Substitutions in a minibinder against a Pseudomonas viridiflava insulinase family protein

The starting design was an 81-residue minibinder modelled against an insulinase family protein from Pseudomonas viridiflava, possibly a single domain of it.

Target sequence: GKRWQTQASPSSESAVVLFCPAPSASAEDEAARRMLAHLLQARFYQRLRVELQLGYAVFSGIRQIDGTTGLLFGVQSPVCDVDQLVAHIEDFLSALPELITNA

Starting design: LADLSPEERAAVARYLERYFDEGIRDGLLLANARLPPDAERVTLPSRRRDADGNPIPETITVPKAEVFGDDEELFAAFVER

The predicted pose of the binder on its target:
């Protein structure tokens, strides 16, 4: 075909990394970003690896990519295609405001 | 898990609302379970869209360490066998 714009691996592994720019204008923002990243590391793993059992490699953290600081989310899965993995990450991130306020 | 004070939770919530929600929509995506074992760089296509909702065809290519750090086990999970 002439269109290979989105390609899931046909084998037993699909993998995504989503980098979300998270800039900071102050020391207060940097502290908040660090606290958020710390909370996310455990909760992202708990949700995607433990509860949803999507795959073995599930990680998140702060990265500086091409000069921009942000939060990185990665998952490798033998059971989901790329679009499903992205949807799971986006669903997790959409629930964060409730998670933080209801904790 | 960390027990954040009410002030800390509020600061995190304000930060999340201001900055992170925009980042989710403008994030960069590596959708590649087939990195060569000797890859030194990775290419991340943009998920950004213009004002009309059309995809912006941009990518960045960066050293793999910017994505995976020095974590060899993490990188290995993304290498095609």
């Amino acid at each position: 075909g002439k269109r290979w714009q989105t390609q899931a691996s046909p084998s037993s592994e699909s993998a995504v990394v989503l980098f979300c720019p998270a800039p900071s204008a102050s020391a207060e923002d940097e502290a908040a970003r660090r606290m958020l990243a710390h909370l996310l590391q455990a909760r992202f793993y708990q949700r995607l690896r433990v509860e949803l059992q999507l795959g073995y490699a599930v990680f998140s953290g702060i990265r500086q990519i091409d000069g921009t600081t942000g939060l990185l989310f990665g998952v490798q899965s033998p059971v989901c295609d790329v679009d499903q993995l992205v949807a799971h990450i986006e669903d997790f991130l959409s629930a964060l405001p409730e998670l933080i306020t209801n904790a | 898990l960390a027990d954040l004070s009410p002030e800390e939770r509020a600061a995190v919530a304000r930060y999340l609302e201001r900055y992170f929600d925009e980042g989710i929509r403008d994030g960069l995506l590596l959708a590649n379970a087939r990195l060569p074992p000797d890859a030194e760089r990775v290419t991340l296509p943009s998920r950004r869209r213009d004002a009309d909702g059309n995809p912006i065809p941009e990518t960045i290519t960066v050293p793999k360490a910017e994505v995976f750090g020095d974590d060899e086990e993490l990188f290995a999970a993304f290498v095609e066998r």

The binder's first helix lay across the target's helices, setting Val12, Tyr15, Leu16 and Phe20 against a largely hydrophobic surface. Its first strand, from Leu28, paired with the target strand spanning Ala15 to Phe19, while its later helices covered the target's sheet. Residues belong to the binder unless assigned to the target. All structures and outcomes here come from computed predictions, and no affinity was measured.

Trial 1. The p.Tyr15Phe variant was predicted to bind about as well as the incumbent, at this point the starting design. The first-helix ring kept its contacts with target Asp29, Ala32, Arg33 and Leu36 and added target Pro23. The hydroxyl seemed dispensable in this background, but the substitution was not adopted.

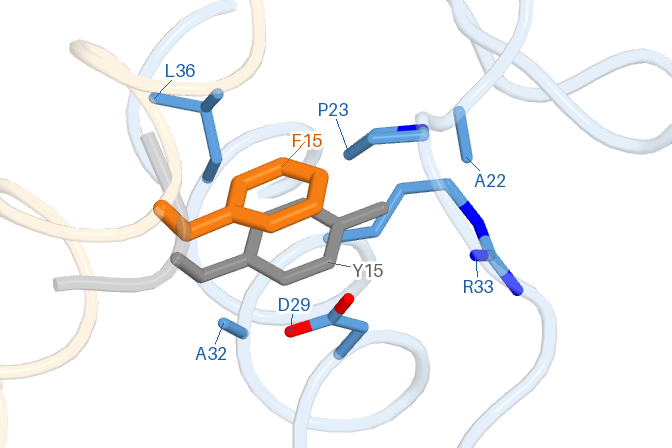
Close-up of p.Tyr15Phe near target Pro23, Asp29 and Leu36, with the old side chain gray, the new one orange and target residues blue. Each close-up shows one of several predicted models, with close polar atoms joined by dashes; the discussion ignores those that don't recur across predictions.

Trial 2. With p.Phe20Tyr+p.Leu30Asp, predicted binding got worse. Tyr20 added hydrogen bonds to the backbone of target Leu93 and Ser94, but Asp30 lost leucine's packing and backbone bond with target Val17, and strand pairing shifted. Aspartate generally suits strands poorly, although either substitution could have been responsible.

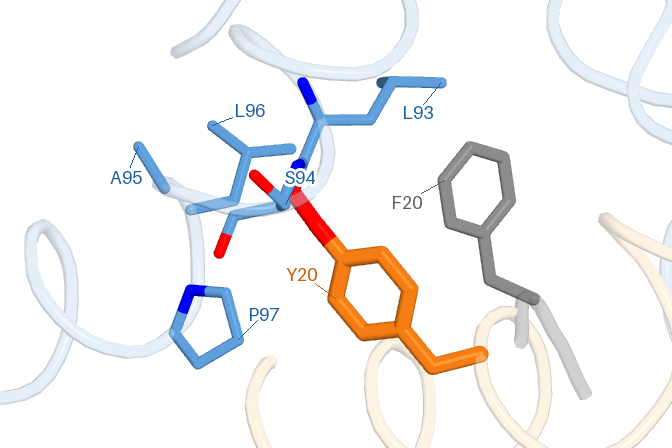
p.Phe20Tyr beside target Leu93, Ser94 and Pro97, with the old binder laid onto the new pose.

Trial 3. For p.Arg18Tyr+p.Glu66Lys, modelled engagement with the target likely remained steady. Tyr18 exchanged a salt bridge to target Asp29 for contact with target Pro23. In the second helix, Lys66 only grazed target Ile65 and lost glutamate's bond to the backbone of target Asp66. Neither polar interaction appeared essential, and the incumbent stayed.

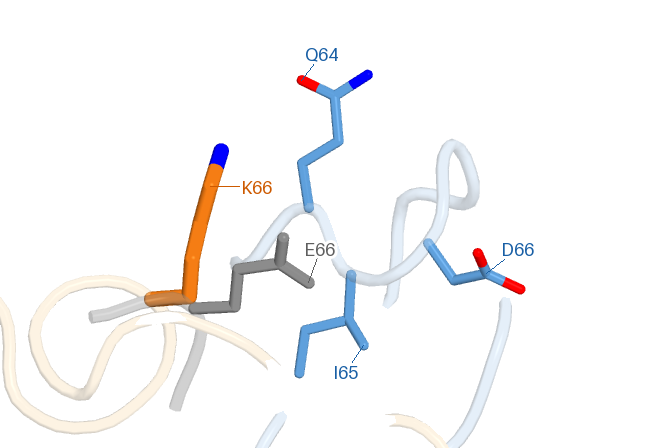
p.Glu66Lys near target Gln64, Ile65 and Asp66.

Trial 4. The p.Arg9Val+p.Gly23Phe variant was no different from the incumbent in predicted binding and was set aside. Val9 still met target Ile100 but lost arginine's hold on target Ala103. Phe23 reached target Cys20, Leu71, Phe73 and Leu93, a hydrophobic patch that glycine had scarcely approached. A gain and a loss may have cancelled.

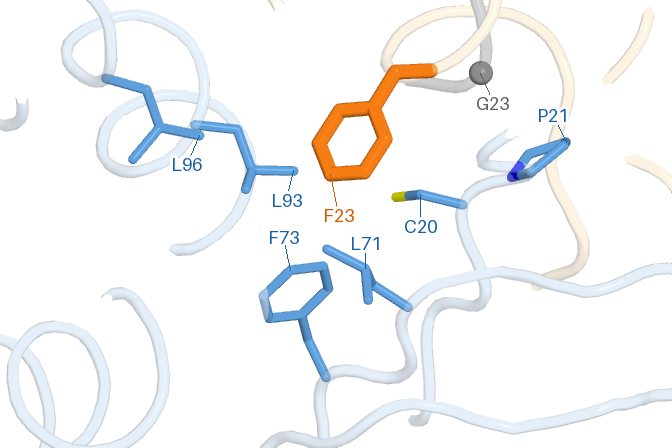
p.Gly23Phe among target Cys20, Leu71, Phe73 and Leu93.

Trial 5. When it came to p.Leu74Met+p.Phe78Gln, computed binding declined. These third-helix positions had covered target Phe59, with Phe78 also against target Ala15 and Val17. Met74 moved to target Tyr56 and Ala57, and Gln78 to target Gln76. Losing that hydrophobic cover plausibly outweighed a new salt bridge from Asp71 to target Arg63.

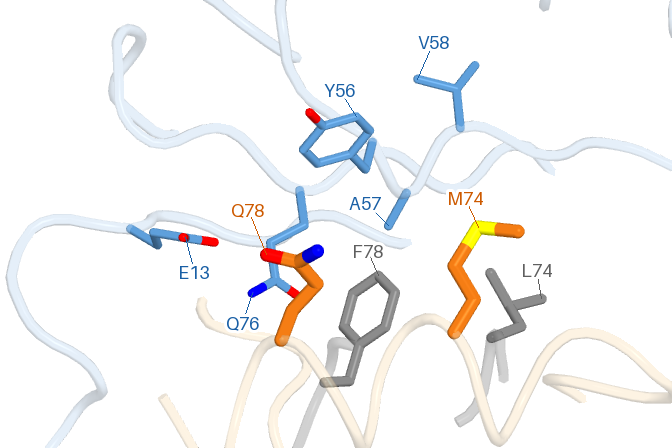
p.Leu74Met and p.Phe78Gln near target Tyr56, Ala57 and Gln76, with the old binder laid onto the new pose.

Trial 6. The p.Val12Leu+p.Val67Phe variant's predicted engagement likely faded. Leu12 kept valine's contacts with target Met35, Leu36 and Ile100 and added target Ala32. Phe67 kept its backbone bond to target Arg63 but left target Val17 for target Ile65, which Leu44 no longer touched. Extra bulk may have fitted poorly at either site.

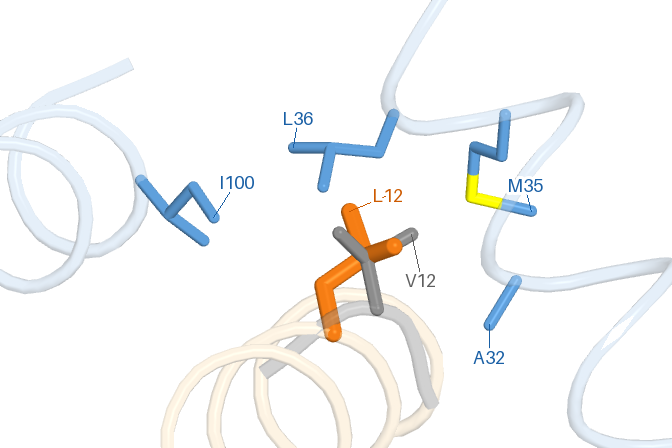
p.Val12Leu against target Ala32, Met35, Leu36 and Ile100.

Trial 7. The p.Glu66Arg+p.Glu80Leu variant was predicted to be a far weaker binder than the incumbent. Glu66 had met target Ile65 and Asp66, while Glu80, in the terminal loop, had no lasting contact. The variant could not be placed reliably, leaving the loss unexplained. Since lysine had been tolerated in trial 3, positive charge at position 66 was not a sufficient explanation.

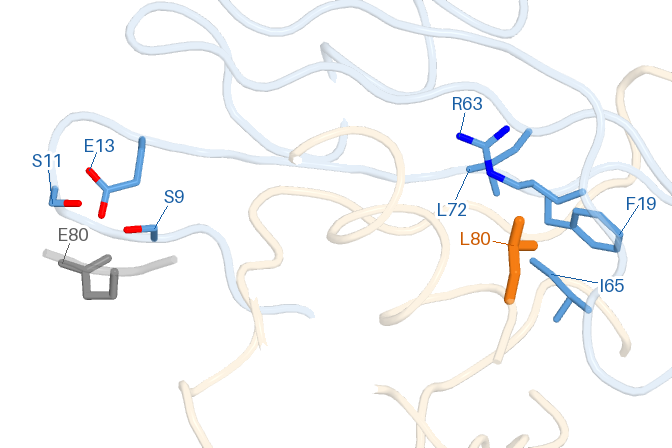
p.Glu80Leu with target Ser9, Ser11, Glu13 and Arg63, the variant laid onto the earlier design's pose.

Trial 8. With p.Leu28Trp, predicted binding got better. Tryptophan preserved this strand position's backbone bond and packing with target Phe19 and extended to target Pro21. Its broad ring probably spanned the two more fully than leucine could. This variant became the incumbent.

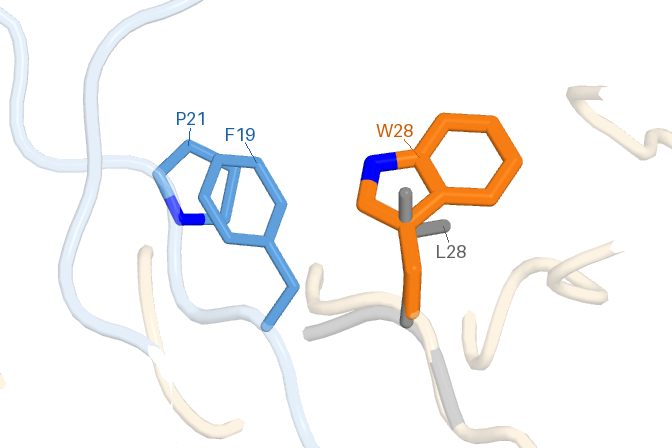
p.Leu28Trp beside target Phe19 and Pro21.

Trial 9. For p.Tyr15Thr+p.Ala31Trp, modelled engagement likely weakened. In the new incumbent, Tyr15 hydrogen-bonded to the backbone of target Ala22 and Pro23 and lay along target Asp29, Ala32, Arg33 and Leu36. Threonine reached only target Ala32, while Trp31 met target Val82 just as alanine had. The missing ring was the likelier cause, though it was not isolated.

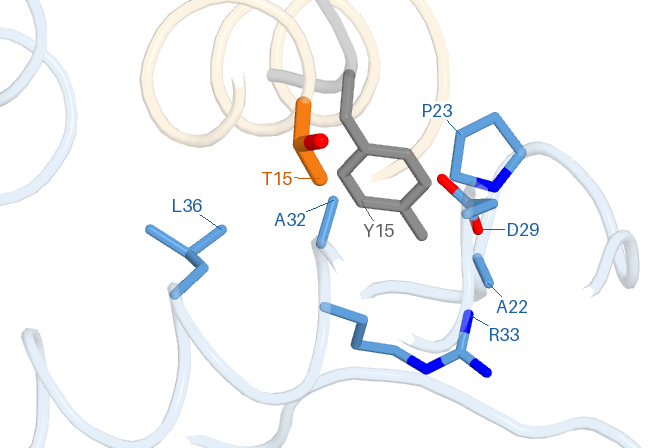
p.Tyr15Thr near target Ala22, Pro23, Ala32 and Leu36.

Trial 10. The p.Ala77Gly variant was a weaker predicted binder than the incumbent. Both residues only brushed the target around its Gln76, although elsewhere Trp28 lost target Pro21. Glycine may have loosened the third helix, an effect that direct contacts would not show.

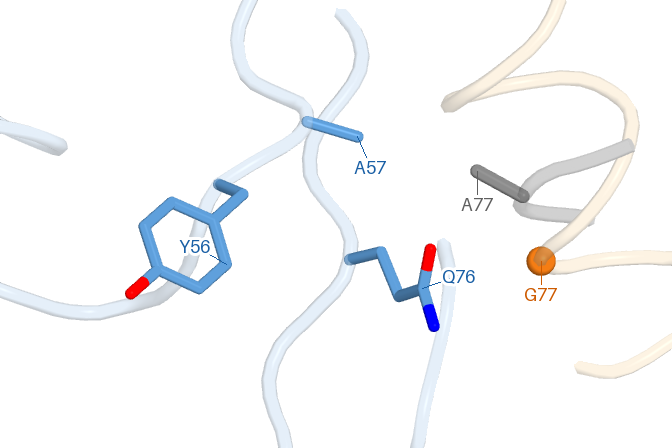
p.Ala77Gly near target Tyr56, Ala57 and Gln76.

Trial 11. When it came to p.Arg34Asn+p.Pro45Gln, computed binding improved. Loop residue Arg34 had skimmed target Ser9, Ser11 and Glu13, whereas Asn34 had no stable contact, and neither residue at position 45 in the second strand had any. Asn32, however, gained contact with target Ser14 and a further bond to the backbone of target Ala15. The benefit was probably indirect and could not be assigned to either substitution. Both joined Trp28 in the incumbent.

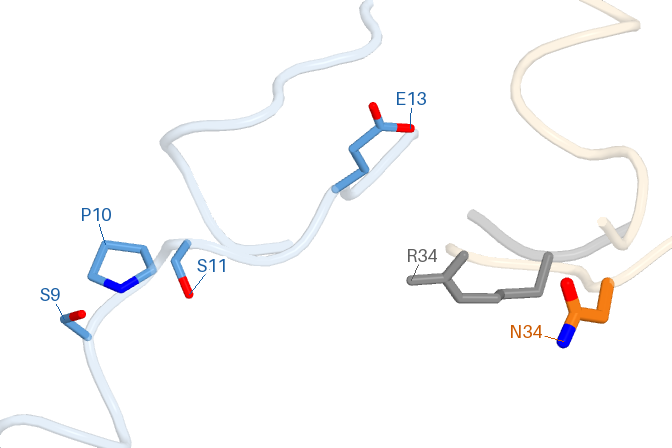
p.Arg34Asn near target Ser9, Pro10, Ser11 and Glu13.

Trial 12. The p.Trp28Phe variant's predicted engagement likely faded. Phenylalanine kept the backbone bond to target Phe19 and the contact with target Pro21, but no longer lay against target Phe19. Leucine had covered one and phenylalanine the other, suggesting that tryptophan's advantage lay in reaching both.

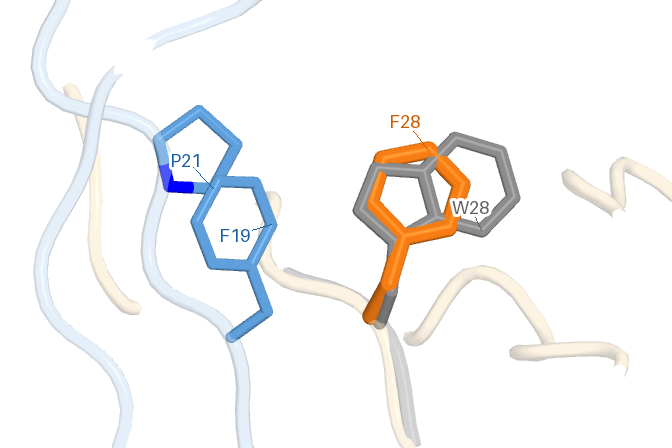
p.Trp28Phe beside target Phe19 and Pro21.

Trial 13. The p.Asn34Gly+p.Thr43Val variant was expected to bind more weakly than the incumbent. Neither the loop position nor the second-strand position held the target before or after. Asn32 lost a bond to target Ala15, and Phe20 lost target Leu71 and Phe73. A change in the binder's own conformation was possible, but the contacts did not establish a cause.

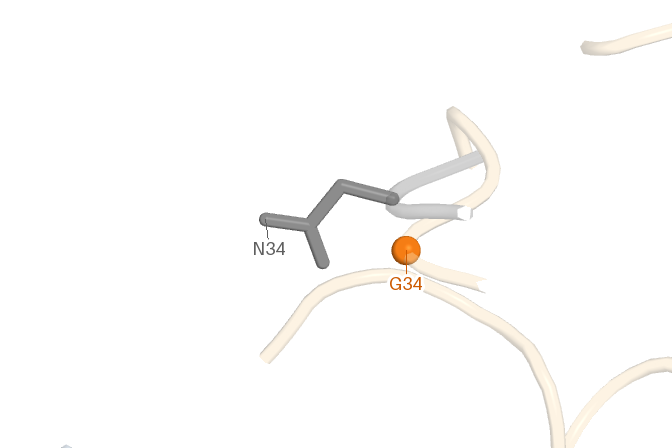
p.Asn34Gly, with no target residue close enough to be drawn.

Trial 14. With p.Tyr19Ala, predicted binding got worse. This first-helix tyrosine had only grazed target Pro21 and Ala22, and alanine merely brushed target Pro23. Yet Tyr15 lost its bonds to the target backbone, and Trp28 lost target Pro21. Tyr19 may therefore have helped position other side chains.

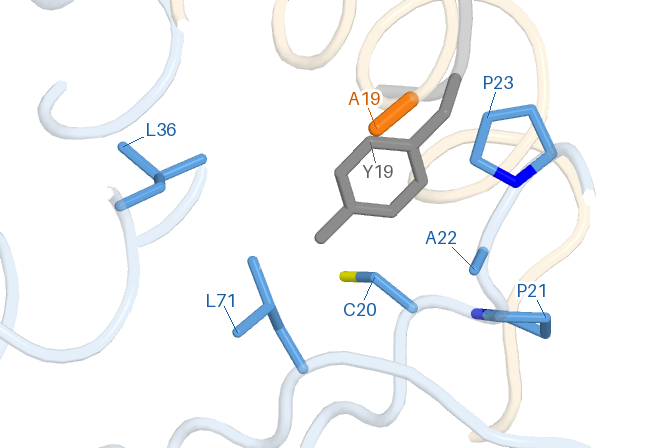
p.Tyr19Ala near target Cys20, Pro21, Ala22 and Pro23.

Trial 15. For p.Leu16Ala+p.Asn32Val, modelled engagement likely held steady. Ala16 touched target Leu36 in place of target Leu96 and Pro97, while Ala13 picked up target Pro97 and Ile100. Val32 traded the bonds to target Ala15 for hydrophobic contact with target Val82. The new packing may have offset the losses, and the incumbent was retained.

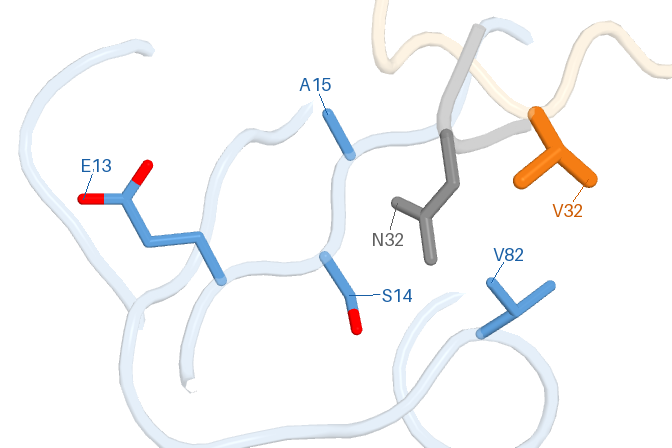
p.Asn32Val near target Ser14, Ala15 and Val82.

Trial 16. The p.Tyr15Ile variant was a weaker predicted binder than the incumbent. Isoleucine retained target Ala32, Arg33 and Leu36 but lost target Asp29 and the hydrogen bonds to target Ala22 and Pro23. Taken with the threonine and phenylalanine variants, this suggested that the site needed an aromatic ring's reach as well as hydrophobicity.

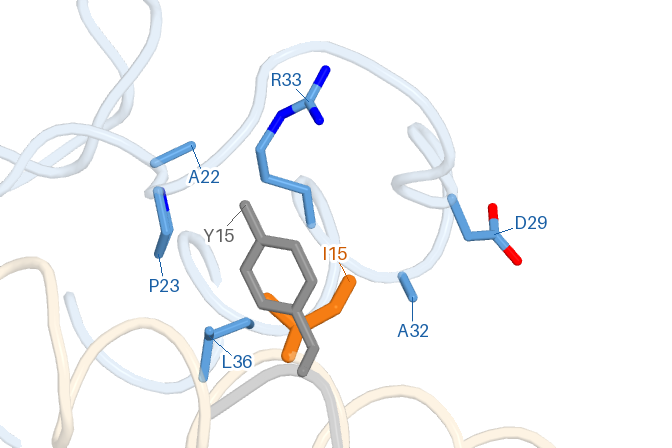
p.Tyr15Ile near target Ala22, Asp29, Ala32, Arg33 and Leu36.

Trial 17. When it came to p.Tyr15Phe+p.Tyr19Leu, computed binding fell. Phe15 kept tyrosine's packing without its hydrogen bonds, Leu19 touched target Cys20, and Phe20 lost target Leu71 and Phe73. The neutral result of trial 1 and the loss in trial 14 pointed toward position 19. However, Tyr15 had formed its hydrogen bonds only after trial 1, so its hydroxyl might also have mattered here.

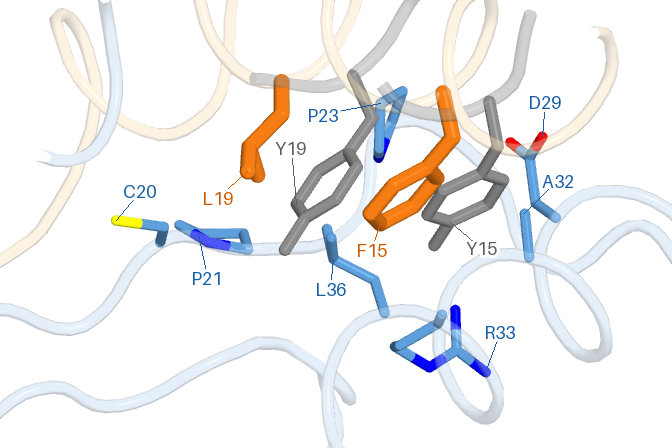
p.Tyr15Phe and p.Tyr19Leu near target Cys20, Pro23, Asp29 and Leu36.

The best design overall carried p.Leu28Trp+p.Arg34Asn+p.Pro45Gln. It was predicted to bind far better than the starting design, and its interface was modelled with confidence.

Final design: LADLSPEERAAVARYLERYFDEGIRDGWLLANANLPPDAERVTLQSRRRDADGNPIPETITVPKAEVFGDDEELFAAFVER

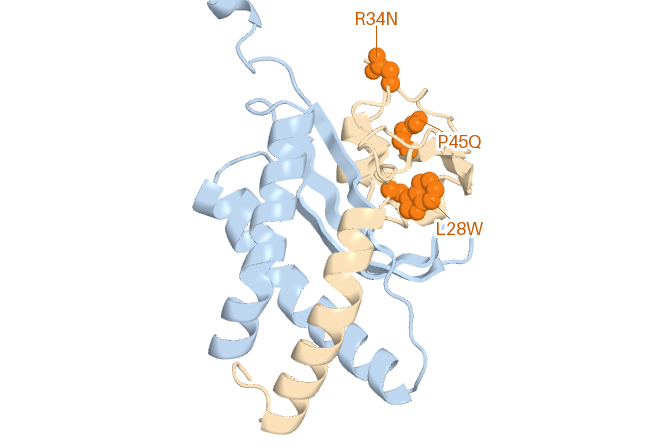
The whole final complex, with the target pale blue, the binder pale orange and side chains that differ from the start as orange spheres.

Against this target, the predictions favored a strand paired with the target's Ala15 to Phe19 edge, carrying tryptophan at position 28 to span target Phe19 and Pro21. On the first helix they favored an aromatic ring at 15, reaching from the target's Ala22 loop to its Leu36, and a supporting tyrosine at 19. Hydrophobic Val12 and Phe20 covered the target's helices, and Val67, Leu74 and Phe78 its sheet, though these positions were changed only in pairs, as were the favored Asn34 and Gln45.

The predictions disfavored smaller side chains in place of Trp28 or Tyr19, a nonaromatic residue at 15, and glycine at 77. With less certainty, they argued against aspartate at 30, glutamine at 78, extra bulk at 12 and 67 together, glycine at 34 with valine at 43, and especially Arg66 combined with Leu80.